A single phenylalanine anchors the middle of this site, and in the starting model four of the binder's side chains lay against it at once. It belongs to a HEPN domain-containing protein from the DPANN group, and the sequence used may be only one domain of that protein. The binder was a 64-residue minibinder. Every structure and every binding effect described here was computed, not measured, and whether any of these designs really binds is unknown.

Target sequence: MKIQDYFKEGLLRKVKVDRSEIKGSLDLAKRFLERAKGNMKIGYFDIAFTLAYNSMFHSARVLLFSLGVKERSHFAMINFLKAKFKGSKHIFQFLTILDSYRLSRHAIQYRGELCSELDAEEAIKDAEGFFNVVKDYFNKTKTL

Starting binder sequence: MSIQERPRAAVRRAVERFRAEHPGATRQDLLEAAVDEYLAFAEENGAELSELPFPDPRLLRPPR

The phenylalanine is the target's Phe92. In the starting model it was covered by Val35, Tyr38 and Leu39 from the binder's second helix and by Leu49 from the loop that follows. Target lysines (Lys82, Lys86, Lys89) lay on one side. Toward the other end, the target's Asp119, Glu122 and Asp126 formed an acidic patch that faced the binder's Arg27 and Arg61. Between them, the binder's loop crossed the target's Thr96, Ser100 and Tyr101. Each variant below carried one replacement and was compared with the parent sequence, meaning the best design up to that point.

Judged against the parent sequence, the Arg58Tyr variant's predicted hold on the target was much looser. Arg58, in the binder's C-terminal loop, had made only slight contact with the target's Glu113 and Asp119. Tyr58 could not be placed with confidence. The likeliest reason is charge: tyrosine is neutral, and both neighbors are acidic. The parent sequence stayed as it was.

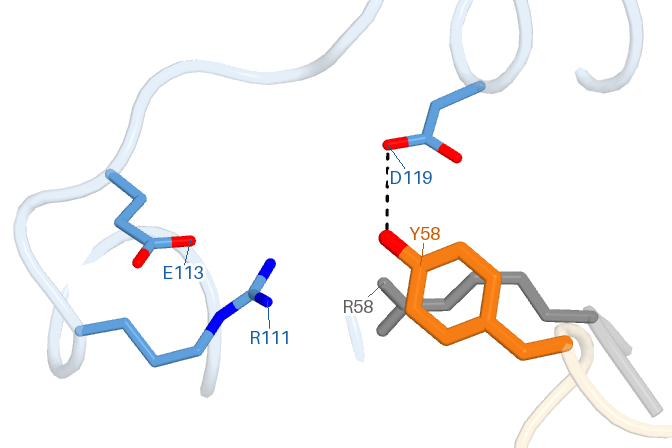
Arg58Tyr in close-up, with the old side chain gray, the new one orange, and the target's Arg111, Glu113 and Asp119 blue. In every panel, a dashed line is a polar contact in that particular model; only those that persist from model to model count as bonds in the text.

With Leu39Trp introduced into the binder, binding to the target was predicted to weaken. Leu39, on helix 2, had rested against the target's Lys86 and Phe92. The model gave no reliable position for Trp39. Tryptophan is also nonpolar but far larger, so bulk may have been the problem. The replacement was dropped.

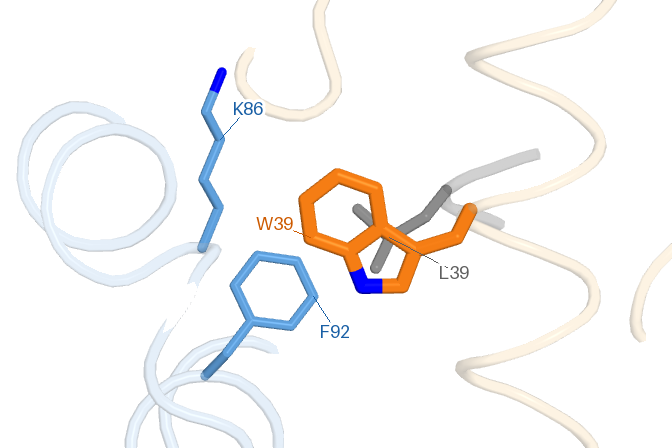
Leu39Trp in close-up, with the target's Lys86 and Phe92.

Edited by Arg27Phe, the binder was predicted to bind the target much less strongly. Arg27, on helix 2, had formed a salt bridge with the target's Asp126. Phenylalanine carries no charge and cannot replace that bridge, which probably accounts for at least part of the loss. Where Phe27 would sit was unclear. The parent sequence was kept.

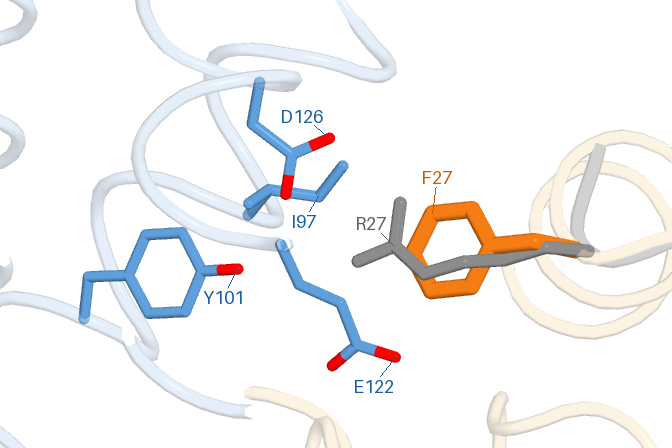
Arg27Phe in close-up, the variant laid onto the earlier design's pose, with the target's Ile97, Tyr101, Glu122 and Asp126.

The thing to know about Ser50Lys is that it was predicted to weaken the interaction with the target, and by a wide margin. Ser50, in the loop after helix 2, had hydrogen-bonded through its side chain to the backbone of the target's Met1 and touched Asn79. Lys50 had no dependable placement. A long, charged side chain was perhaps a poor substitute for a small polar one here. This replacement was not carried forward.

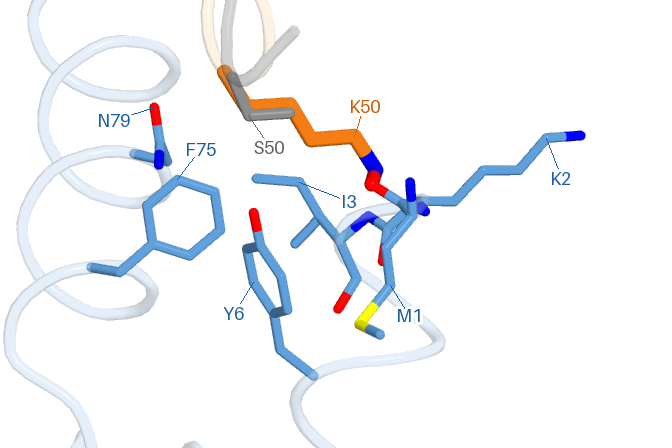
Ser50Lys in close-up, with the target's Met1, Lys2, Ile3, Tyr6, Phe75 and Asn79.

Arg27Lys, applied to the parent sequence, yielded a much looser predicted binder of the target. It revisited the arginine that bridged to the target's Asp126. Lysine keeps the positive charge, so charge alone evidently did not satisfy the prediction at this position. Lys27 was modelled too uncertainly to show what was missing. The parent sequence again stood.

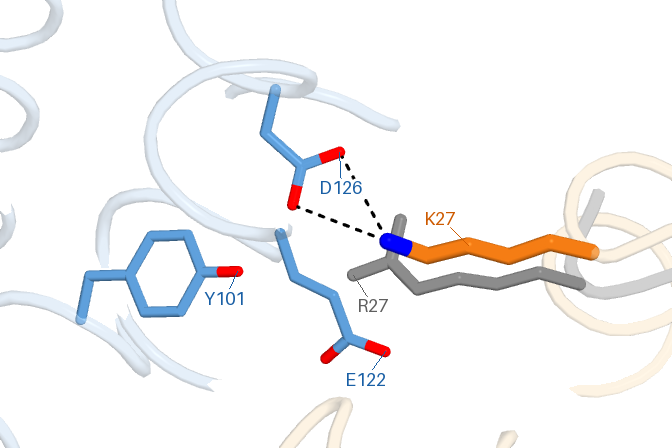
Arg27Lys in close-up, with the target's Tyr101, Glu122 and Asp126.

Predicted binding of the target after Arg58Gln deteriorated, though less severely than with tyrosine at the same position. Arg58 had lain at the edge of the target's Glu113 and Asp119, and Gln58 had no trustworthy pose. Glutamine is polar but neutral, so the result again fits a preference for positive charge beside these two acids. The arginine was retained.

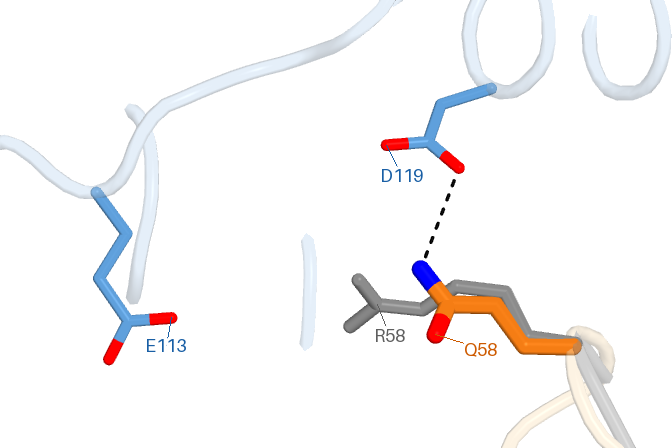
Arg58Gln in close-up, with the target's Glu113 and Asp119.

Judged against the parent sequence, the Pro57Val variant's predicted hold on the target was firmer. Pro57, in the C-terminal loop, had contacted the target's Ser100 and Tyr101. Val57 kept both contacts, added Ile97, and made a backbone hydrogen bond to Ser100. Glu51 lost its hydrogen bond to the backbone of Met1, but the extra nonpolar contact and the new hydrogen bond probably outweighed that. The Pro57Val variant became the parent sequence.

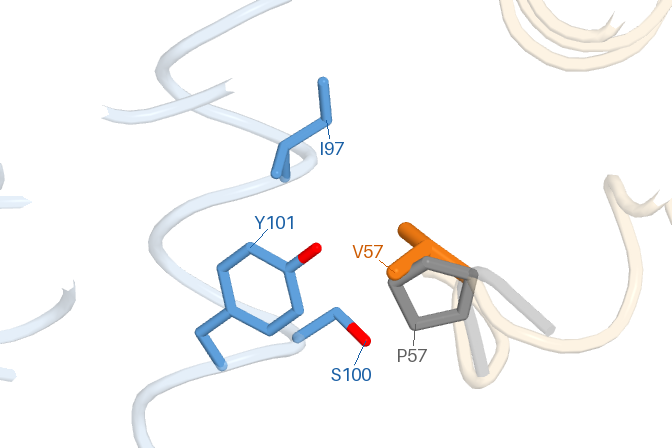
Pro57Val in close-up, with the target's Ile97, Ser100 and Tyr101.

With Tyr38Asp introduced into this new parent, binding to the target was predicted to weaken greatly. Tyr38, on helix 2, had hydrogen-bonded to the target's Lys82 and lain against both Lys82 and Phe92. Asp38 held no lasting contact, and a salt bridge between the binder's Arg58 and the target's Glu113 disappeared as well. Aspartate is small and charged, and it probably could not replace an aromatic ring beside Phe92. The tyrosine stayed.

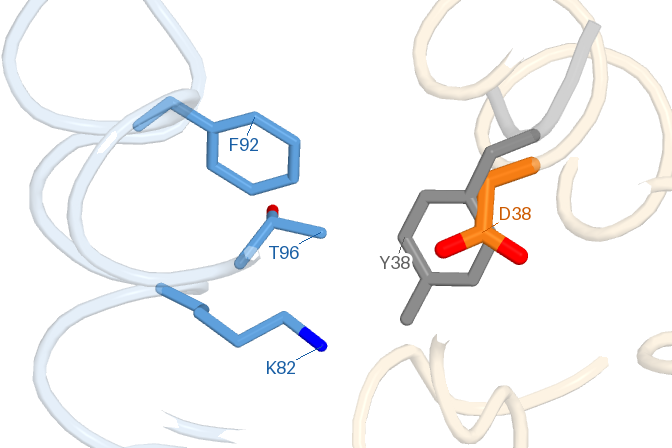
Tyr38Asp in close-up, with the target's Lys82, Phe92 and Thr96.

Edited by Pro7Ala, the binder was predicted to bind the target more strongly. Position 7 is on helix 1 and made no lasting target contact with either residue, so any benefit had to be indirect. Elsewhere, Arg27 gained a salt bridge with the target's Glu122, while Leu49 and Phe54 gained backbone hydrogen bonds to Lys82 and Asp99. Alanine suits a helix better than proline does, so a steadier binder is a plausible cause, though the contacts do not prove it. Pro7Ala was carried forward alongside Pro57Val.

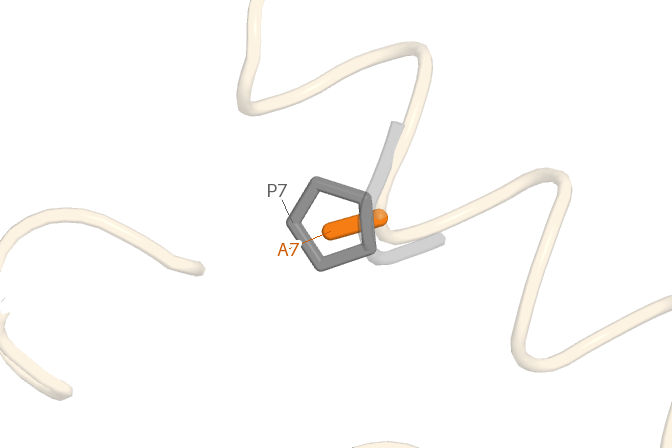
Pro7Ala in close-up, where no target residue is close enough to be drawn.

The thing to know about Leu31Met is that it was predicted to weaken the interaction with the target. Leu31, on helix 2, had touched the target's Gln93 and Ile97; Met31 kept only Ile97. The backbone hydrogen bonds from Leu49 and Phe54 were also lost, while Arg58 gained contact with Asp119. Methionine is nonpolar too, but its more flexible chain may have covered this spot less well. The parent sequence was unchanged.

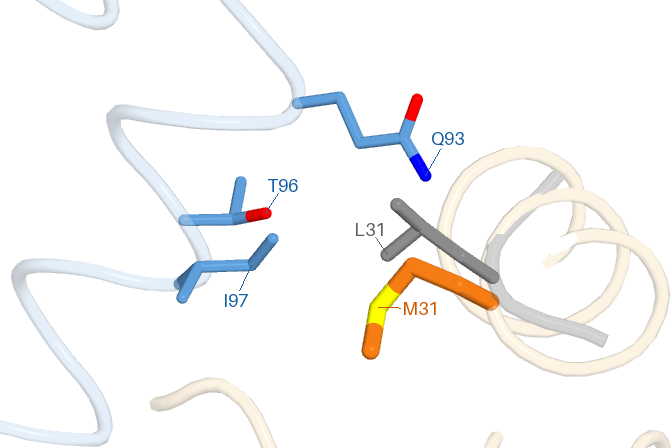
Leu31Met in close-up, with the target's Gln93, Thr96 and Ile97.

Arg27Glu, applied to the parent sequence, yielded a far looser predicted binder of the target. By now Arg27 bridged to both Glu122 and Asp126 on the target. Glutamate reverses the charge, so repulsion from those two acids is the probable reason. No convincing position emerged for Glu27, and the arginine remained.

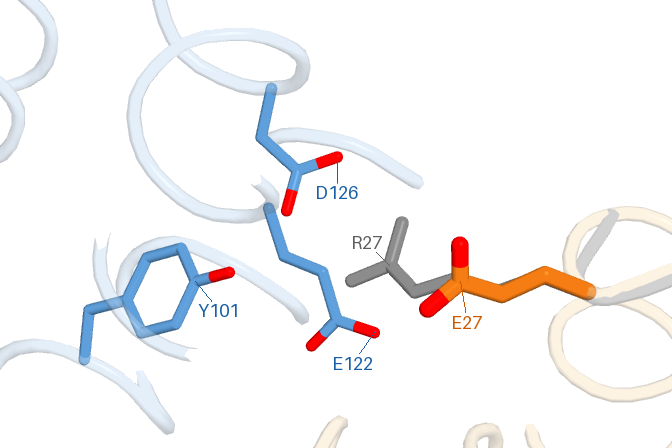
Arg27Glu in close-up, the variant laid onto the earlier design's pose, with the target's Tyr101, Glu122 and Asp126.

Predicted binding of the target after Phe54Tyr deteriorated sharply. Phe54, in the loop, had rested on the target's Thr96 and made a backbone hydrogen bond to Asp99. Tyr54 kept Thr96 but lost that hydrogen bond, and its added hydroxyl found no hydrogen-bonding partner on the target, which may have been costly. Arg27's bridge to Glu122 and Leu49's backbone hydrogen bond to Lys82 went too. The variant was set aside.

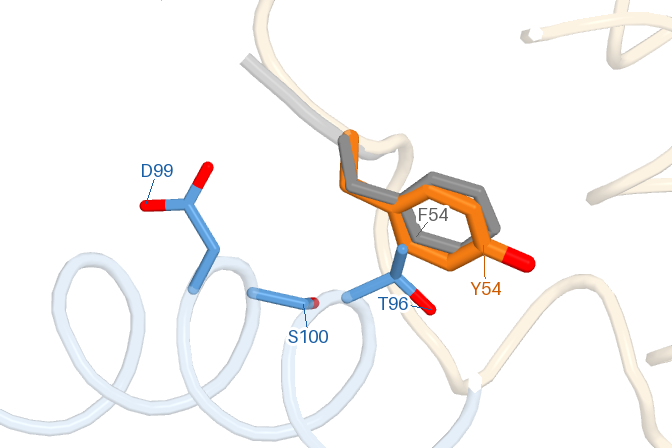
Phe54Tyr in close-up, with the target's Thr96, Asp99 and Ser100.

Judged against the parent sequence, the Phe54Ala variant's predicted hold on the target was firmer. Ala54 touched the target's Asp99 and Ser100 instead of Thr96, which was now met by the binder's Tyr38 and Pro55. There were losses: the backbone hydrogen bonds from positions 49 and 54, Arg27's bridge to Glu122, and Leu39's contact with Lys86. Several of these had also accompanied Phe54Tyr, so they cannot by themselves explain either result. Perhaps the smaller side chain made room for its neighbors. Phe54Ala joined the parent sequence.

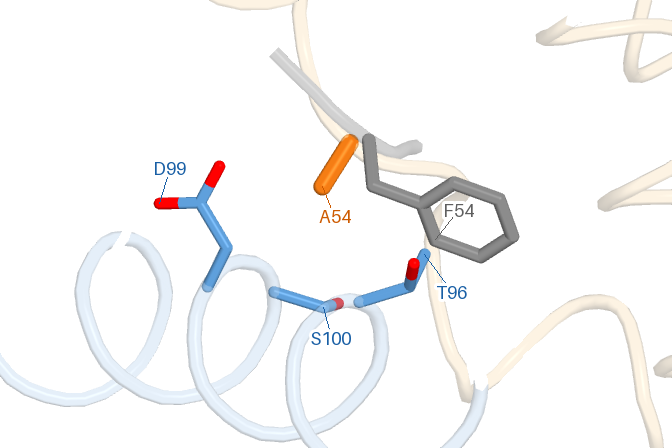
Phe54Ala in close-up, with the target's Thr96, Asp99 and Ser100.

With Leu49Ile introduced, binding to the target was predicted to stay about the same. Leu49, in the loop, had lain against the target's Phe92; Ile49 did likewise and also reached Lys82. The two side chains are nonpolar and equal in carbon count, which probably explains the small difference. The parent sequence kept its leucine.

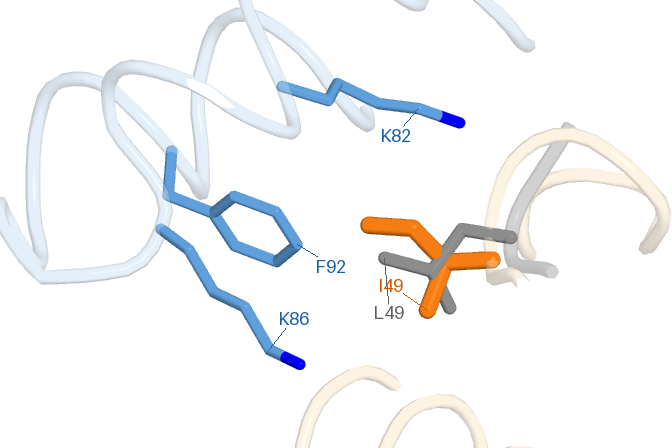
Leu49Ile in close-up, with the target's Lys82, Lys86 and Phe92.

Edited by Ala54Asn, the binder was predicted to bind the target much less strongly. Asn54 gained hydrogen bonds to the target's Lys82 and Asp99, and Val35, Tyr38 and Leu39 each picked up a contact. Against that, Pro55 lost Thr96, Val57 lost its backbone hydrogen bond to Ser100, and Arg58 lost its bridge to Glu113. The larger, polar side chain may have disturbed the loop around it. The alanine stayed.

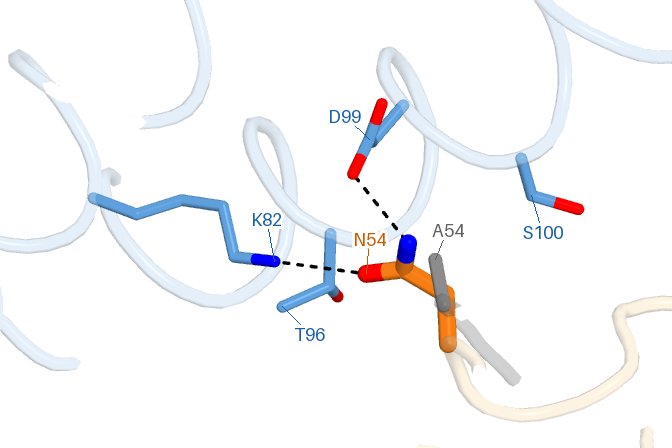
Ala54Asn in close-up, with the target's Lys82, Thr96, Asp99 and Ser100.

The thing to know about Arg27Asn is that it was predicted to weaken the interaction with the target severely. Arg27 had been bridging to the target's Asp126, whereas Asn27 held no stable contact, and Arg61 lost its bridge to Glu122. Asparagine is shorter and neutral, so the loss of a charged partner for Asp126 is the likely cause. The parent sequence was not altered.

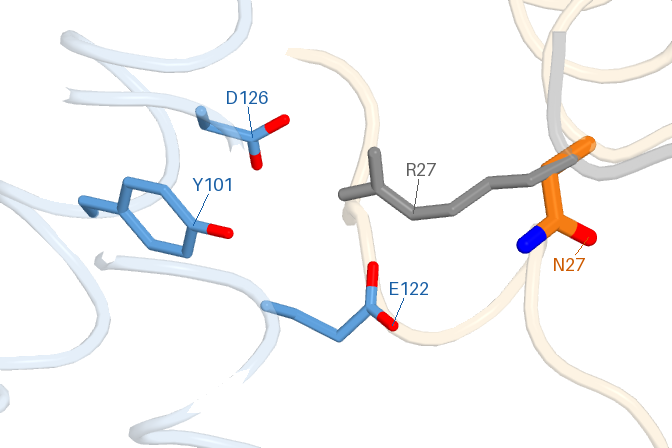
Arg27Asn in close-up, with the target's Tyr101, Glu122 and Asp126.

The overall best design therefore carried Pro7Ala, Phe54Ala and Pro57Val, and its predicted binding was far stronger than that of the starting design.

Final binder sequence: MSIQERARAAVRRAVERFRAEHPGATRQDLLEAAVDEYLAFAEENGAELSELPAPDVRLLRPPR

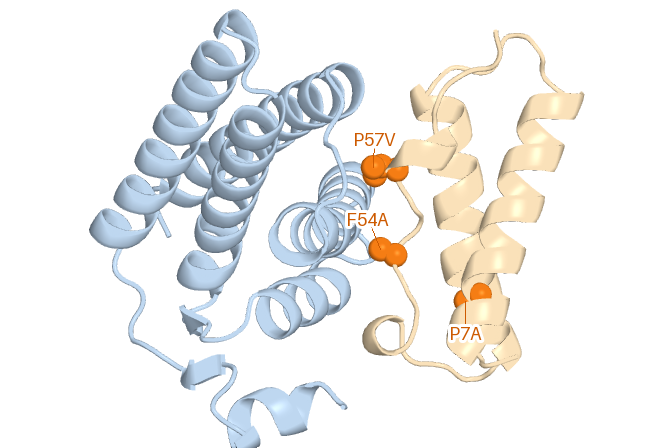
The whole final complex, with the target pale blue, the binder pale orange, and the side chains that differ from the start shown as orange spheres.

For this target, the predictions favor a binder with arginine at position 27, facing Asp126: phenylalanine, lysine, glutamate and asparagine were all much weaker there, so positive charge appears necessary but not sufficient. They also favor arginine at 58, near Glu113 and Asp119, over tyrosine or glutamine. Around Phe92 they favor nonpolar and aromatic cover: tyrosine at 38 rather than aspartate, leucine at 39 rather than tryptophan, and either leucine or isoleucine at 49. Leucine did better than methionine at 31, beside Gln93 and Ile97. In the loop, small, nonpolar alanine was favored at 54, where tyrosine and asparagine both did badly, and valine was favored over proline at 57. At 50, small polar serine was preferred to lysine. Pro7Ala suggests that residues away from the interface matter too, though how it helped remains an inference. What to avoid, on this evidence, is losing or reversing the positive charge beside the acidic patch, putting charge against Phe92, and adding bulk or polarity at position 54.